Researcher: A loop isoleucine on our target, a transcriptional repressor from Eubacteriales, offers the starting nanobody both a greasy side chain and a backbone to hydrogen-bond with.

The target sequence is MRNIMEKNNIRITNQRRKILEILIENIDTHMSVEDIYNTAKTKNYMIAIPTIYRTMDILAAIGAVTRHDFGEGAAKYEIFIKEKENHCHLVCKNCRKIIEVYGLLPDNLGKRVYEKKGFQSEDCSLKIYGYCKECLSKMKNKQ

The starting nanobody is EVQLVESGGGVVQPGGSLRLSCVASRIDSGILVRAWYRQTPGNQRDWLATIISGRPPVYADSVKGRFTVSRDNAKNTVYLQMNSLRPEDTALYYCRDFLNNYWGQGTLVTVSS

This is the structural model for those sequences.
Amino acid sequence: MRNIMEKNNIRITNQRRKILEILIENIDTHMSVEDIYNTAKTKNYMIAIPTIYRTMDILAAIGAVTRHDFGEGAAKYEIFIKEKENHCHLVCKNCRKIIEVYGLLPDNLGKRVYEKKGFQSEDCSLKIYGYCKECLSKMKNKQ
Amino acid sequence: EVQLVESGGGVVQPGGSLRLSCVASRIDSGILVRAWYRQTPGNQRDWLATIISGRPPVYADSVKGRFTVSRDNAKNTVYLQMNSLRPEDTALYYCRDFLNNYWGQGTLVTVSS
Repeated sequence: MRNIMEKNNIRITNQRRKILEILIENIDTHMSVEDIYNTAKTKNYMIAIPTIYRTMDILAAIGAVTRHDFGEGAAKYEIFIKEKENHCHLVCKNCRKIIEVYGLLPDNLGKRVYEKKGFQSEDCSLKIYGYCKECLSKMKNKQ
Repeated sequence: EVQLVESGGGVVQPGGSLRLSCVASRIDSGILVRAWYRQTPGNQRDWLATIISGRPPVYADSVKGRFTVSRDNAKNTVYLQMNSLRPEDTALYYCRDFLNNYWGQGTLVTVSS
């Protein structure tokens, strides 16, 4: 008879698959653990909240997701399956929406940092705070 | 025990083509997310491409247009078709499975005259 760890490993893998499926289906969205839980419920996946936290820790450790703490409420997660690609997060100060933009950072940024300071960079991201198009439009309409 | 095995590496002339394979030793509910990476001595692994269930593949700019990822779900195999190879493509090529965080041992590609 196979040991209990093999059975538990198979179950953990199936739950991890379901959570990853939810993340893939919502790849353009930053999701909290609560968002994942609610989405799982709509799909009749019975996944407890502690299991989701544990799974997100595993996925973050292997580099499949990035955890973001924008200083308000629960952490948000996004699928990160492109390593070493520059990207930027635009954070709206009014509605707190997060917009992902790629290609804004110079390709040679790591080289320039090394040349100027001898610092070996491994990863780079940029956060820009401001107002999204929708919030700007509302501000104009109120005036 | 689940292992990923890369194969298809070899020596090829500039401008040539190779097709790499990545097979899992055991089927674990199919292919959800797999990626190809490469590594040269002394450098970090570079991401090349990712294949995602139900979505188009994604490619690094350095290989876009030259490399193509495909899958055979029945064989639990992902392929990397490499065309128009250049000497700077010389590297050890790795496959990764995100569901179980497995890496293969790598297959060597040498592009040289």

Modeller: Structures and outcomes here are all computed, so what I say about binding is prediction, not measurement. Numbering runs sequentially along each chain, not by an antibody scheme. The isoleucine is target Ile81, met by binder Trp47, Thr50, Ile52 and Phe98. Nearby, the binder's CDR1 and CDR3 loops lie against a target helix bearing Arg17.

Researcher: What does Ser29→Gly do in CDR1?

Modeller: Predicted affinity is essentially unchanged. Ser29 hydrogen-bonds to target Arg17, while glycine makes no lasting contact, so that bond seems dispensable. The starting sequence remains the working design.

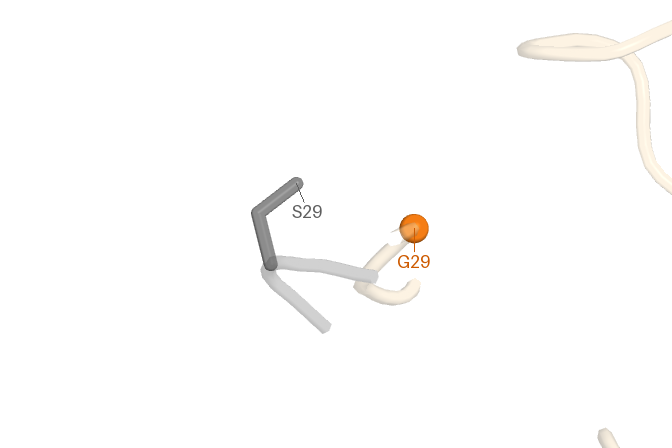
Ser29→Gly, with no target residue near enough to draw; close-ups show old side chains in gray, new ones in orange and target residues in blue. Only one of the repeated predictions is pictured each time, with dashes for its possible hydrogen bonds; a bond that most other predictions lack is treated as absent in the text.

Researcher: And Gly54→Leu in CDR2 with Asn100→Ser in CDR3?

Modeller: That design is inferior by the score, and we leave it. Gly54 has no stable contact and Asn100 only grazes target Thr13 and Arg16. The variant has no reliable placement, so contacts cannot explain the loss.

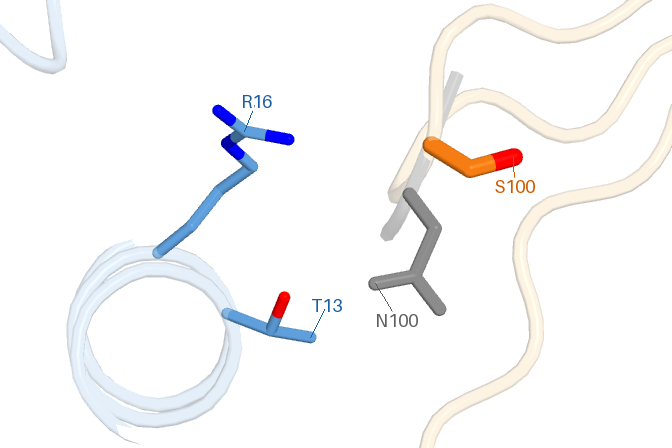
Asn100→Ser beside target Thr13 and Arg16.

Researcher: What about Arg55→Trp in CDR2?

Modeller: Predicted affinity falls, so arginine stays. It rests against target Ile27, whereas the tryptophan variant cannot be placed with confidence. A rigid, bulky ring may fit poorly where a flexible chain lies.

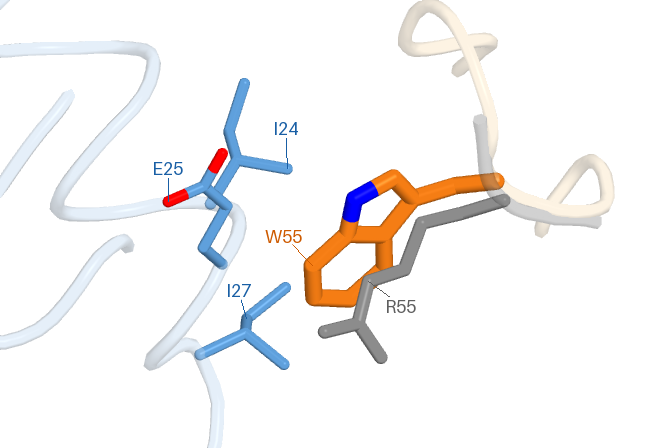
Arg55→Trp, laid onto the earlier pose near target Ile24, Glu25 and Ile27.

Researcher: Suppose we combine Ser29→Asp and Thr50→Asp.

Modeller: The predicted effect is strongly negative, and neither is kept. CDR2's Thr50 touches target Ile81 and bonds to its backbone, so a charge there could be costly to bury. But the variant's pose is uncertain, and the change at 29 may contribute.

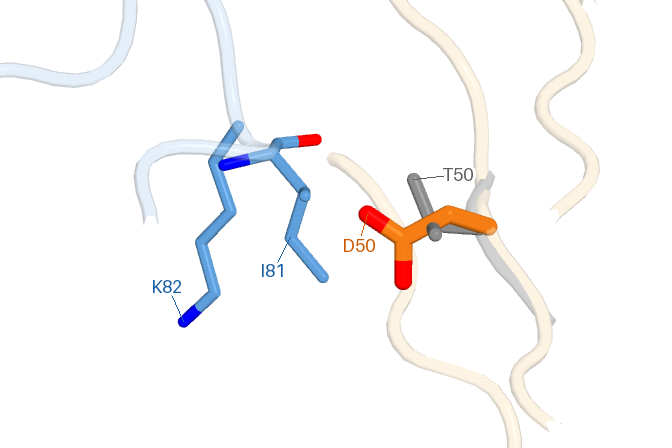
Thr50→Asp, laid onto the earlier pose by target Ile81 and Lys82.

Researcher: How do Val33→Leu in CDR1 and Ile52→Trp in CDR2 fare?

Modeller: Predicted affinity rises, and this becomes the working design. Both old residues contact target Ile24. Now Leu33 brushes target Leu20 and Ile79, while Trp52 holds Ile81 and reaches Ile27. Hydrogen bonds from binder Ser29, Trp47 and Thr50 disappear, so better hydrophobic coverage may outweigh them, though neither change can take sole credit.

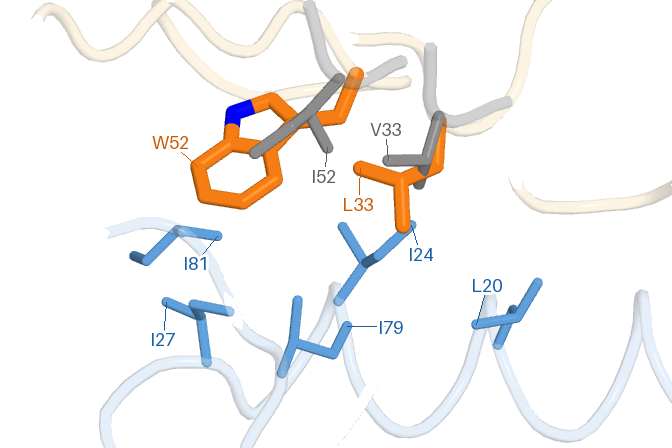
Val33→Leu and Ile52→Trp among target Leu20, Ile24, Ile27, Ile79 and Ile81.

Researcher: What follows from Trp52→Phe?

Modeller: It is superior by the score, and we carry it forward. Phenylalanine keeps tryptophan's contacts with target Ile27 and Ile81 and adds Ile24. The smaller, wholly nonpolar ring probably settles better among these isoleucines.

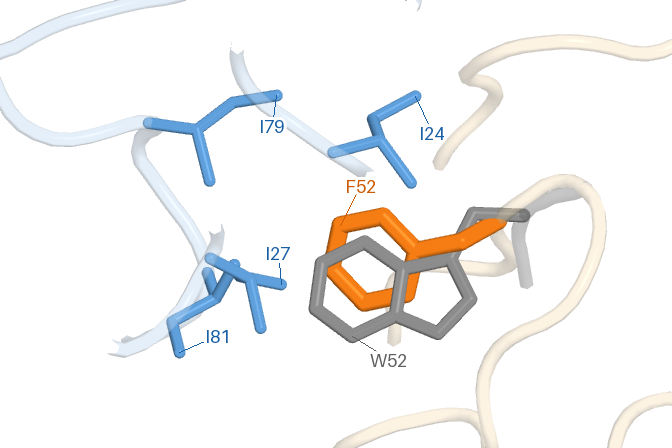
Trp52→Phe with target Ile24, Ile27, Ile79 and Ile81.

Researcher: In CDR3, what about Leu99→Tyr with Asn101→Gly?

Modeller: Predicted affinity is much lower, so both are dropped. Leu99 nestles against target Thr13, Arg16, Arg17 and Leu20, with a backbone hydrogen bond to Arg16. Tyrosine keeps that bond and adds one to Thr13's backbone, but loses the packing on Arg16 and Leu20. Glycine nearly lets go of target Ile62, which Asn101 leans on. Either loss could matter.

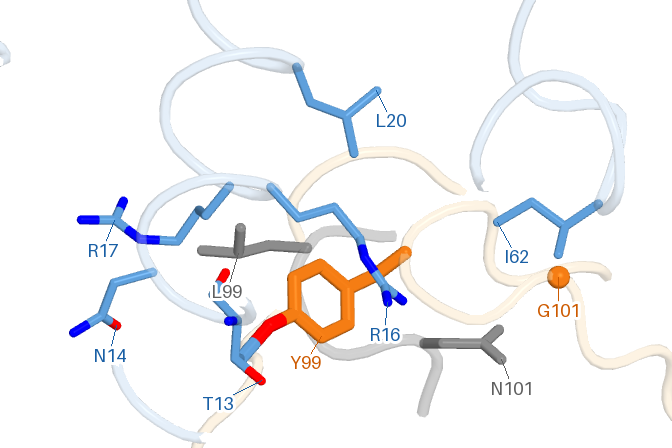
Leu99→Tyr and Asn101→Gly near target Thr13, Arg16, Arg17, Leu20 and Ile62.

Researcher: And Arg55→Asn?

Modeller: The predicted effect is negative, and we retain arginine. In the working design it bonds to the backbone of target Ile24 and Glu25. Asparagine still touches Ile27 but makes neither bond, presumably because it is too short.

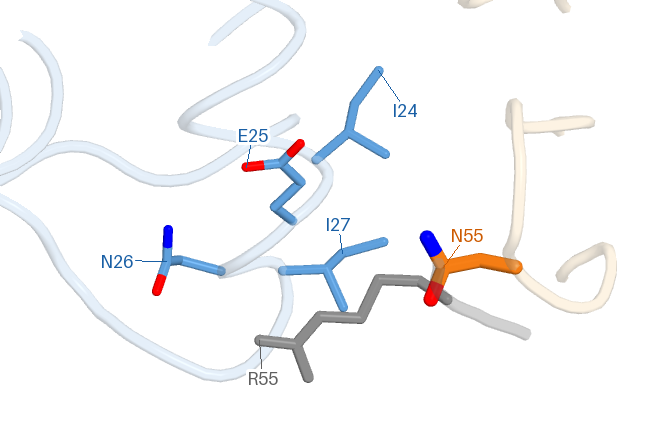
Arg55→Asn beside target Ile24, Glu25, Asn26 and Ile27.

Researcher: How does Leu99→Gln do alongside Asn100→Thr?

Modeller: The pair is inferior by the score and is set aside. Glutamine preserves the backbone bond to target Arg16, but of leucine's packing partners only Arg17 remains. Threonine, like asparagine, just skims Thr13 and Arg16. I suspect the lost nonpolar contact at 99, though it is not isolated.

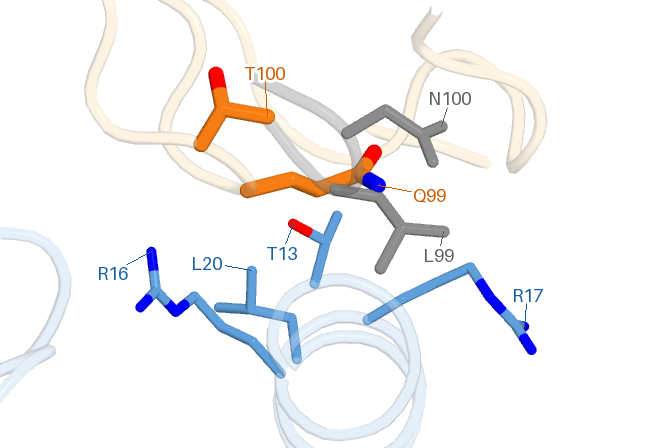
Leu99→Gln and Asn100→Thr with target Thr13, Arg16, Arg17 and Leu20.

Researcher: What of Leu33→Phe with Ser53→Thr in CDR2?

Modeller: Predicted affinity holds about level, and the working design stands. Leu33 now sits on target Ile79, and phenylalanine extends to Leu20, Ala64 and Phe80 too. Position 53 grazes Ile24 either way. Touching more residues does not by itself make a better design.

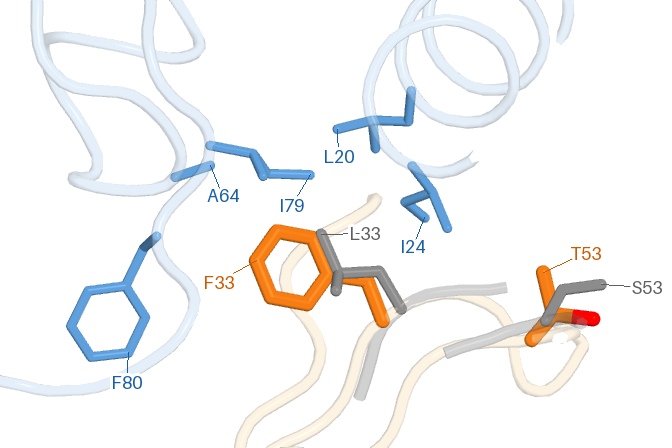
Leu33→Phe and Ser53→Thr near target Leu20, Ile24, Ala64, Ile79 and Phe80.

Researcher: What happens with Leu99→Asp?

Modeller: Predicted affinity falls, so leucine stays. Aspartate keeps the backbone bond to target Arg16 and forms a salt bridge with Arg17, which also gains a bond to binder Gly30's backbone. However, leucine's packing is gone. An exposed ion pair competes with water and apparently cannot repay that loss.

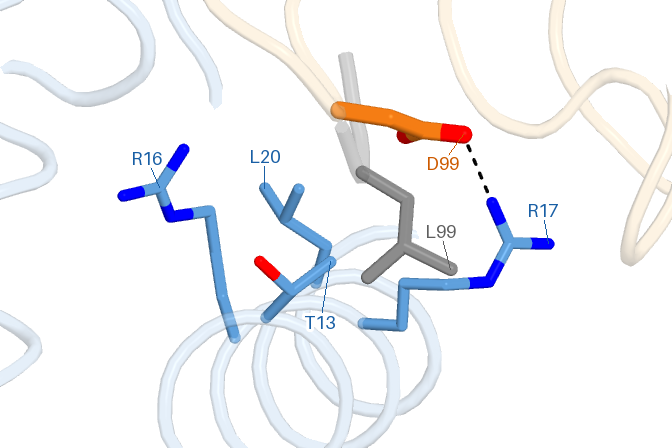
Leu99→Asp facing target Thr13, Arg16, Arg17 and Leu20.

Researcher: And Leu99→Phe together with Asn101→Lys?

Modeller: This design is far inferior by the score, and we discard it. No trustworthy pose emerges to compare with Leu99 on the target helix and Asn101 on target Ile62. Lysine brings positive charge toward a site bearing arginines, but this pair alone cannot show which change is responsible.

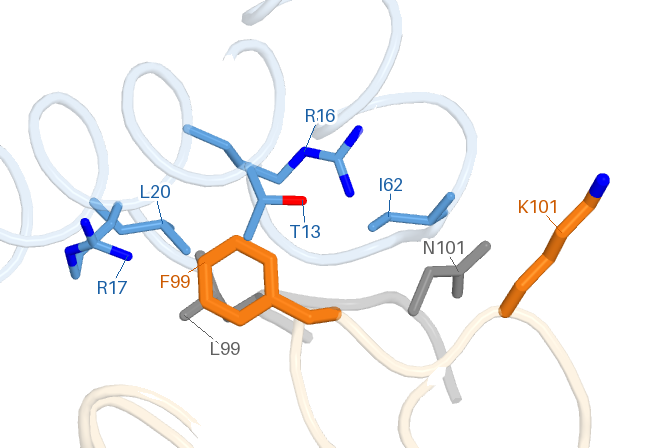
Leu99→Phe and Asn101→Lys, laid onto the earlier pose by target Thr13, Arg16, Arg17, Leu20 and Ile62.

Researcher: What if Leu33→Phe accompanies Leu99→Asp?

Modeller: The predicted effect is negative, and neither goes forward. Phe33 reaches beyond target Ile79 to Leu20 and Ala64. Asp99 again pairs with Arg17 but gives up leucine's hold on Thr13 and Leu20. The result resembles aspartate alone, so the ring offers no evident rescue.

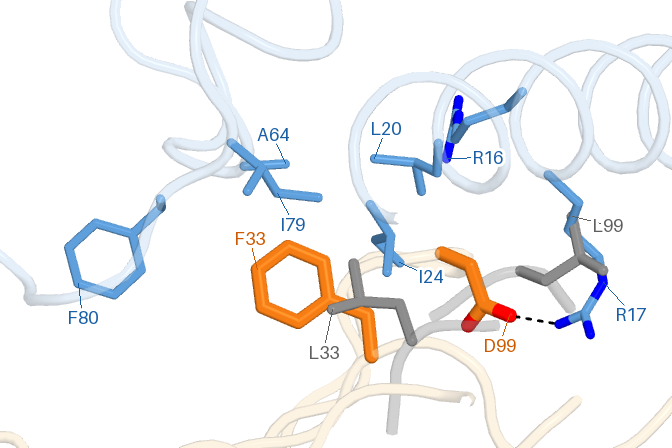
Leu33→Phe and Leu99→Asp among target Arg16, Arg17, Leu20, Ala64 and Ile79.

Researcher: How about Leu32→Gly in CDR1 with Arg55→Val?

Modeller: Predicted affinity falls sharply, and we keep neither. Leu32 covers target Arg17, Leu20, Glu21 and Ile24, all of which glycine abandons. Valine lacks arginine's hydrogen bonds and lies against Glu21 and Glu25. The binder shifts, pulling Leu33 off target Ile79 and Phe52 off Ile27, and new framework contacts seem not to compensate. Either change may have removed an anchor.

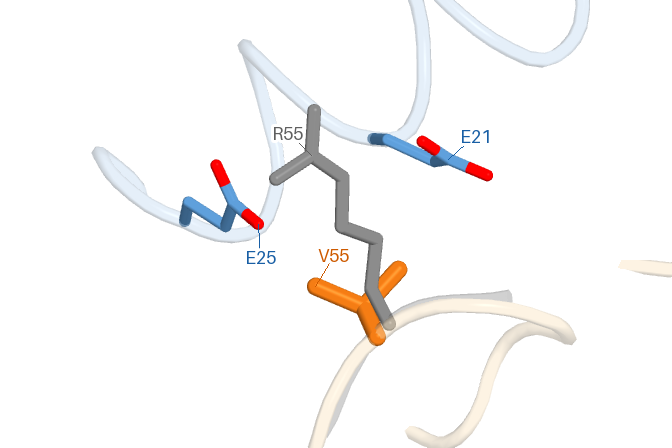
Arg55→Val by target Glu21 and Glu25, with the old binder laid onto the new pose.

Researcher: What do Arg55→Gln and Leu99→Phe give?

Modeller: Predicted affinity is higher, making this the working design. Glutamine, longer than asparagine, keeps the bond to target Ile24's backbone, loses the one to Glu25, and lies against Ile24 and Ile27. Phe99 covers the same helix patch as leucine, though its backbone bond to Arg16 is not seen here. The credit cannot be divided, but phenylalanine is evidently tolerated, which casts suspicion on Lys101 in the earlier pairing.

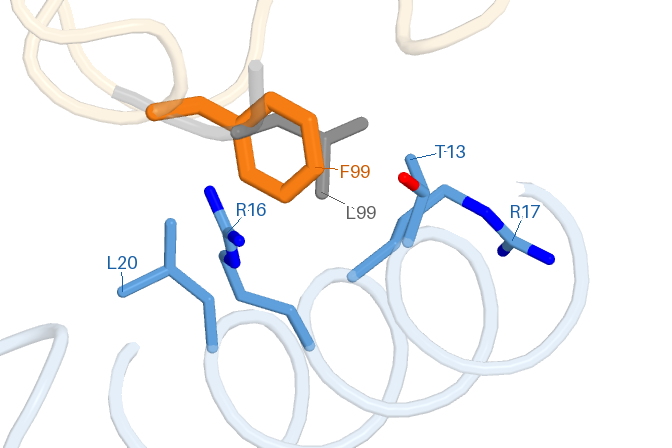
Leu99→Phe against target Thr13, Arg16, Arg17 and Leu20.

Researcher: And Ser29→Tyr?

Modeller: The predicted effect is positive, and tyrosine joins the working design. Serine by now only brushes target Arg17, and tyrosine only brushes Thr13 and Arg17. Elsewhere, binder Asn100 gains a hydrogen bond to target Arg16, while Phe99 leaves Leu20. The benefit may be indirect, since tyrosine's own contacts hardly explain it.

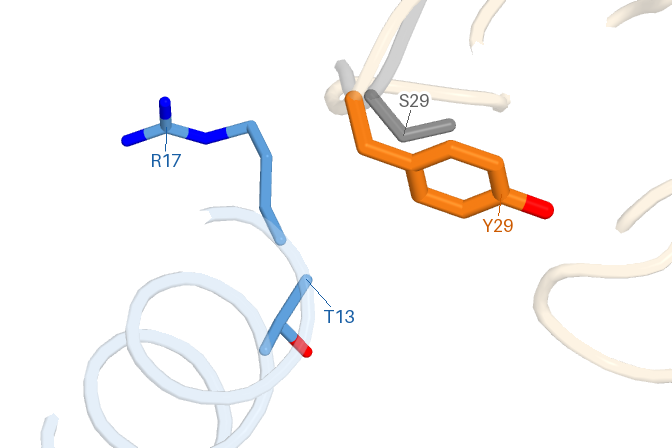
Ser29→Tyr near target Thr13 and Arg17, with the old binder laid onto the new pose.

Researcher: What does Leu33→Ile do?

Modeller: It is inferior by the score, so we keep leucine. The contact moves from target Ile79 to Leu20. Isoleucine branches closer to the backbone, which may prevent it from reaching Ile79 as leucine and phenylalanine do.

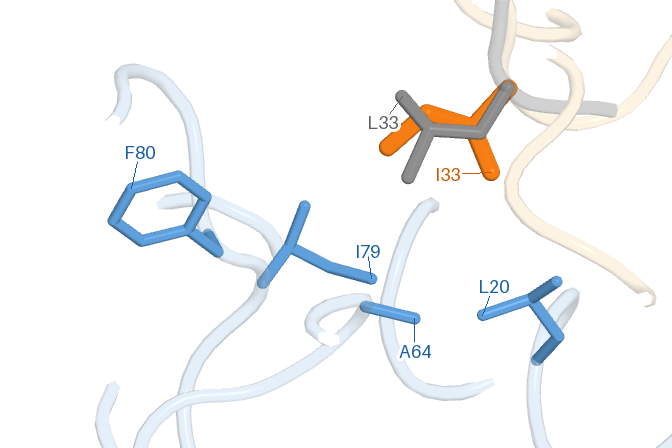
Leu33→Ile among target Leu20, Ala64, Ile79 and Phe80.

Researcher: And Tyr29→Val with Arg96→Asn in CDR3?

Modeller: Predicted affinity is far lower, and both are left out. Arg96 hydrogen-bonds to the backbone of target Ile62, while Tyr29 touches the target lightly. Neither replacement holds a contact, and the binder adopts a different pose. Arginine's long reach may help orient it, although the two changes cannot be separated.

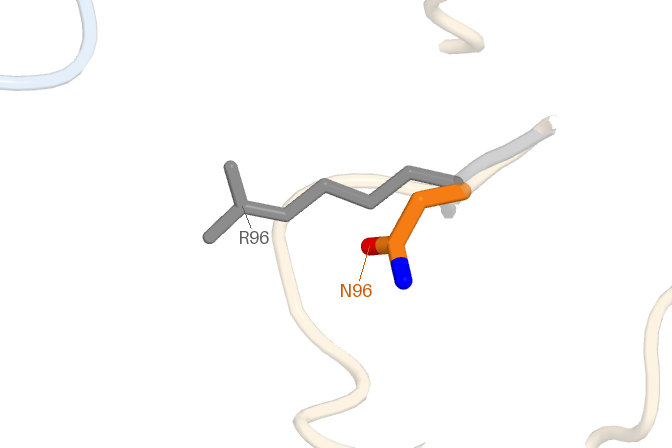
Arg96→Asn, with the old binder laid onto the new pose and no target residue near enough to draw.

Researcher: Which design is best overall?

Modeller: The one carrying Ser29→Tyr, Val33→Leu, Ile52→Phe, Arg55→Gln and Leu99→Phe. It is far superior to the start by the score, with a confidently predicted interface.

Its sequence is EVQLVESGGGVVQPGGSLRLSCVASRIDYGILLRAWYRQTPGNQRDWLATIFSGQPPVYADSVKGRFTVSRDNAKNTVYLQMNSLRPEDTALYYCRDFFNNYWGQGTLVTVSS

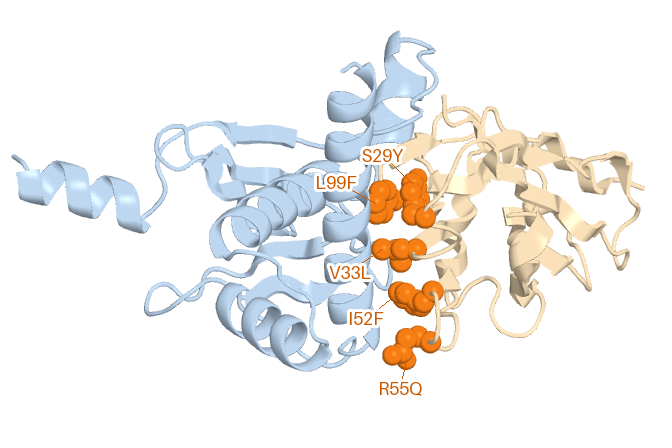
The whole final complex, with the target pale blue, the binder pale orange and side chains that differ from the start as orange spheres.

Researcher: So what does this target want from a binder?

Modeller: The predictions favor well-fitted nonpolar side chains: phenylalanine at binder 52 among target Ile24, Ile27 and Ile81, leucine at 33 on Ile79, and leucine or phenylalanine at 99 against Thr13, Arg16 and Arg17. Binder Leu32 covers target Leu20, while Trp47 and Phe98 meet Phe80. Tyrosine is favored at 29, for unclear reasons.

Polar groups appear useful where they reach the target backbone: binder Thr50 to Ile81, glutamine or arginine at 55 to Ile24, and Arg96 to Ile62. The predictions disfavor aspartate at 99 despite its salt bridge, isoleucine at 33, and asparagine or tryptophan at 55. On the less certain evidence of paired changes, they also argue against putting a charge at 50 or 101, or shortening Leu32, Arg96 or Asn101.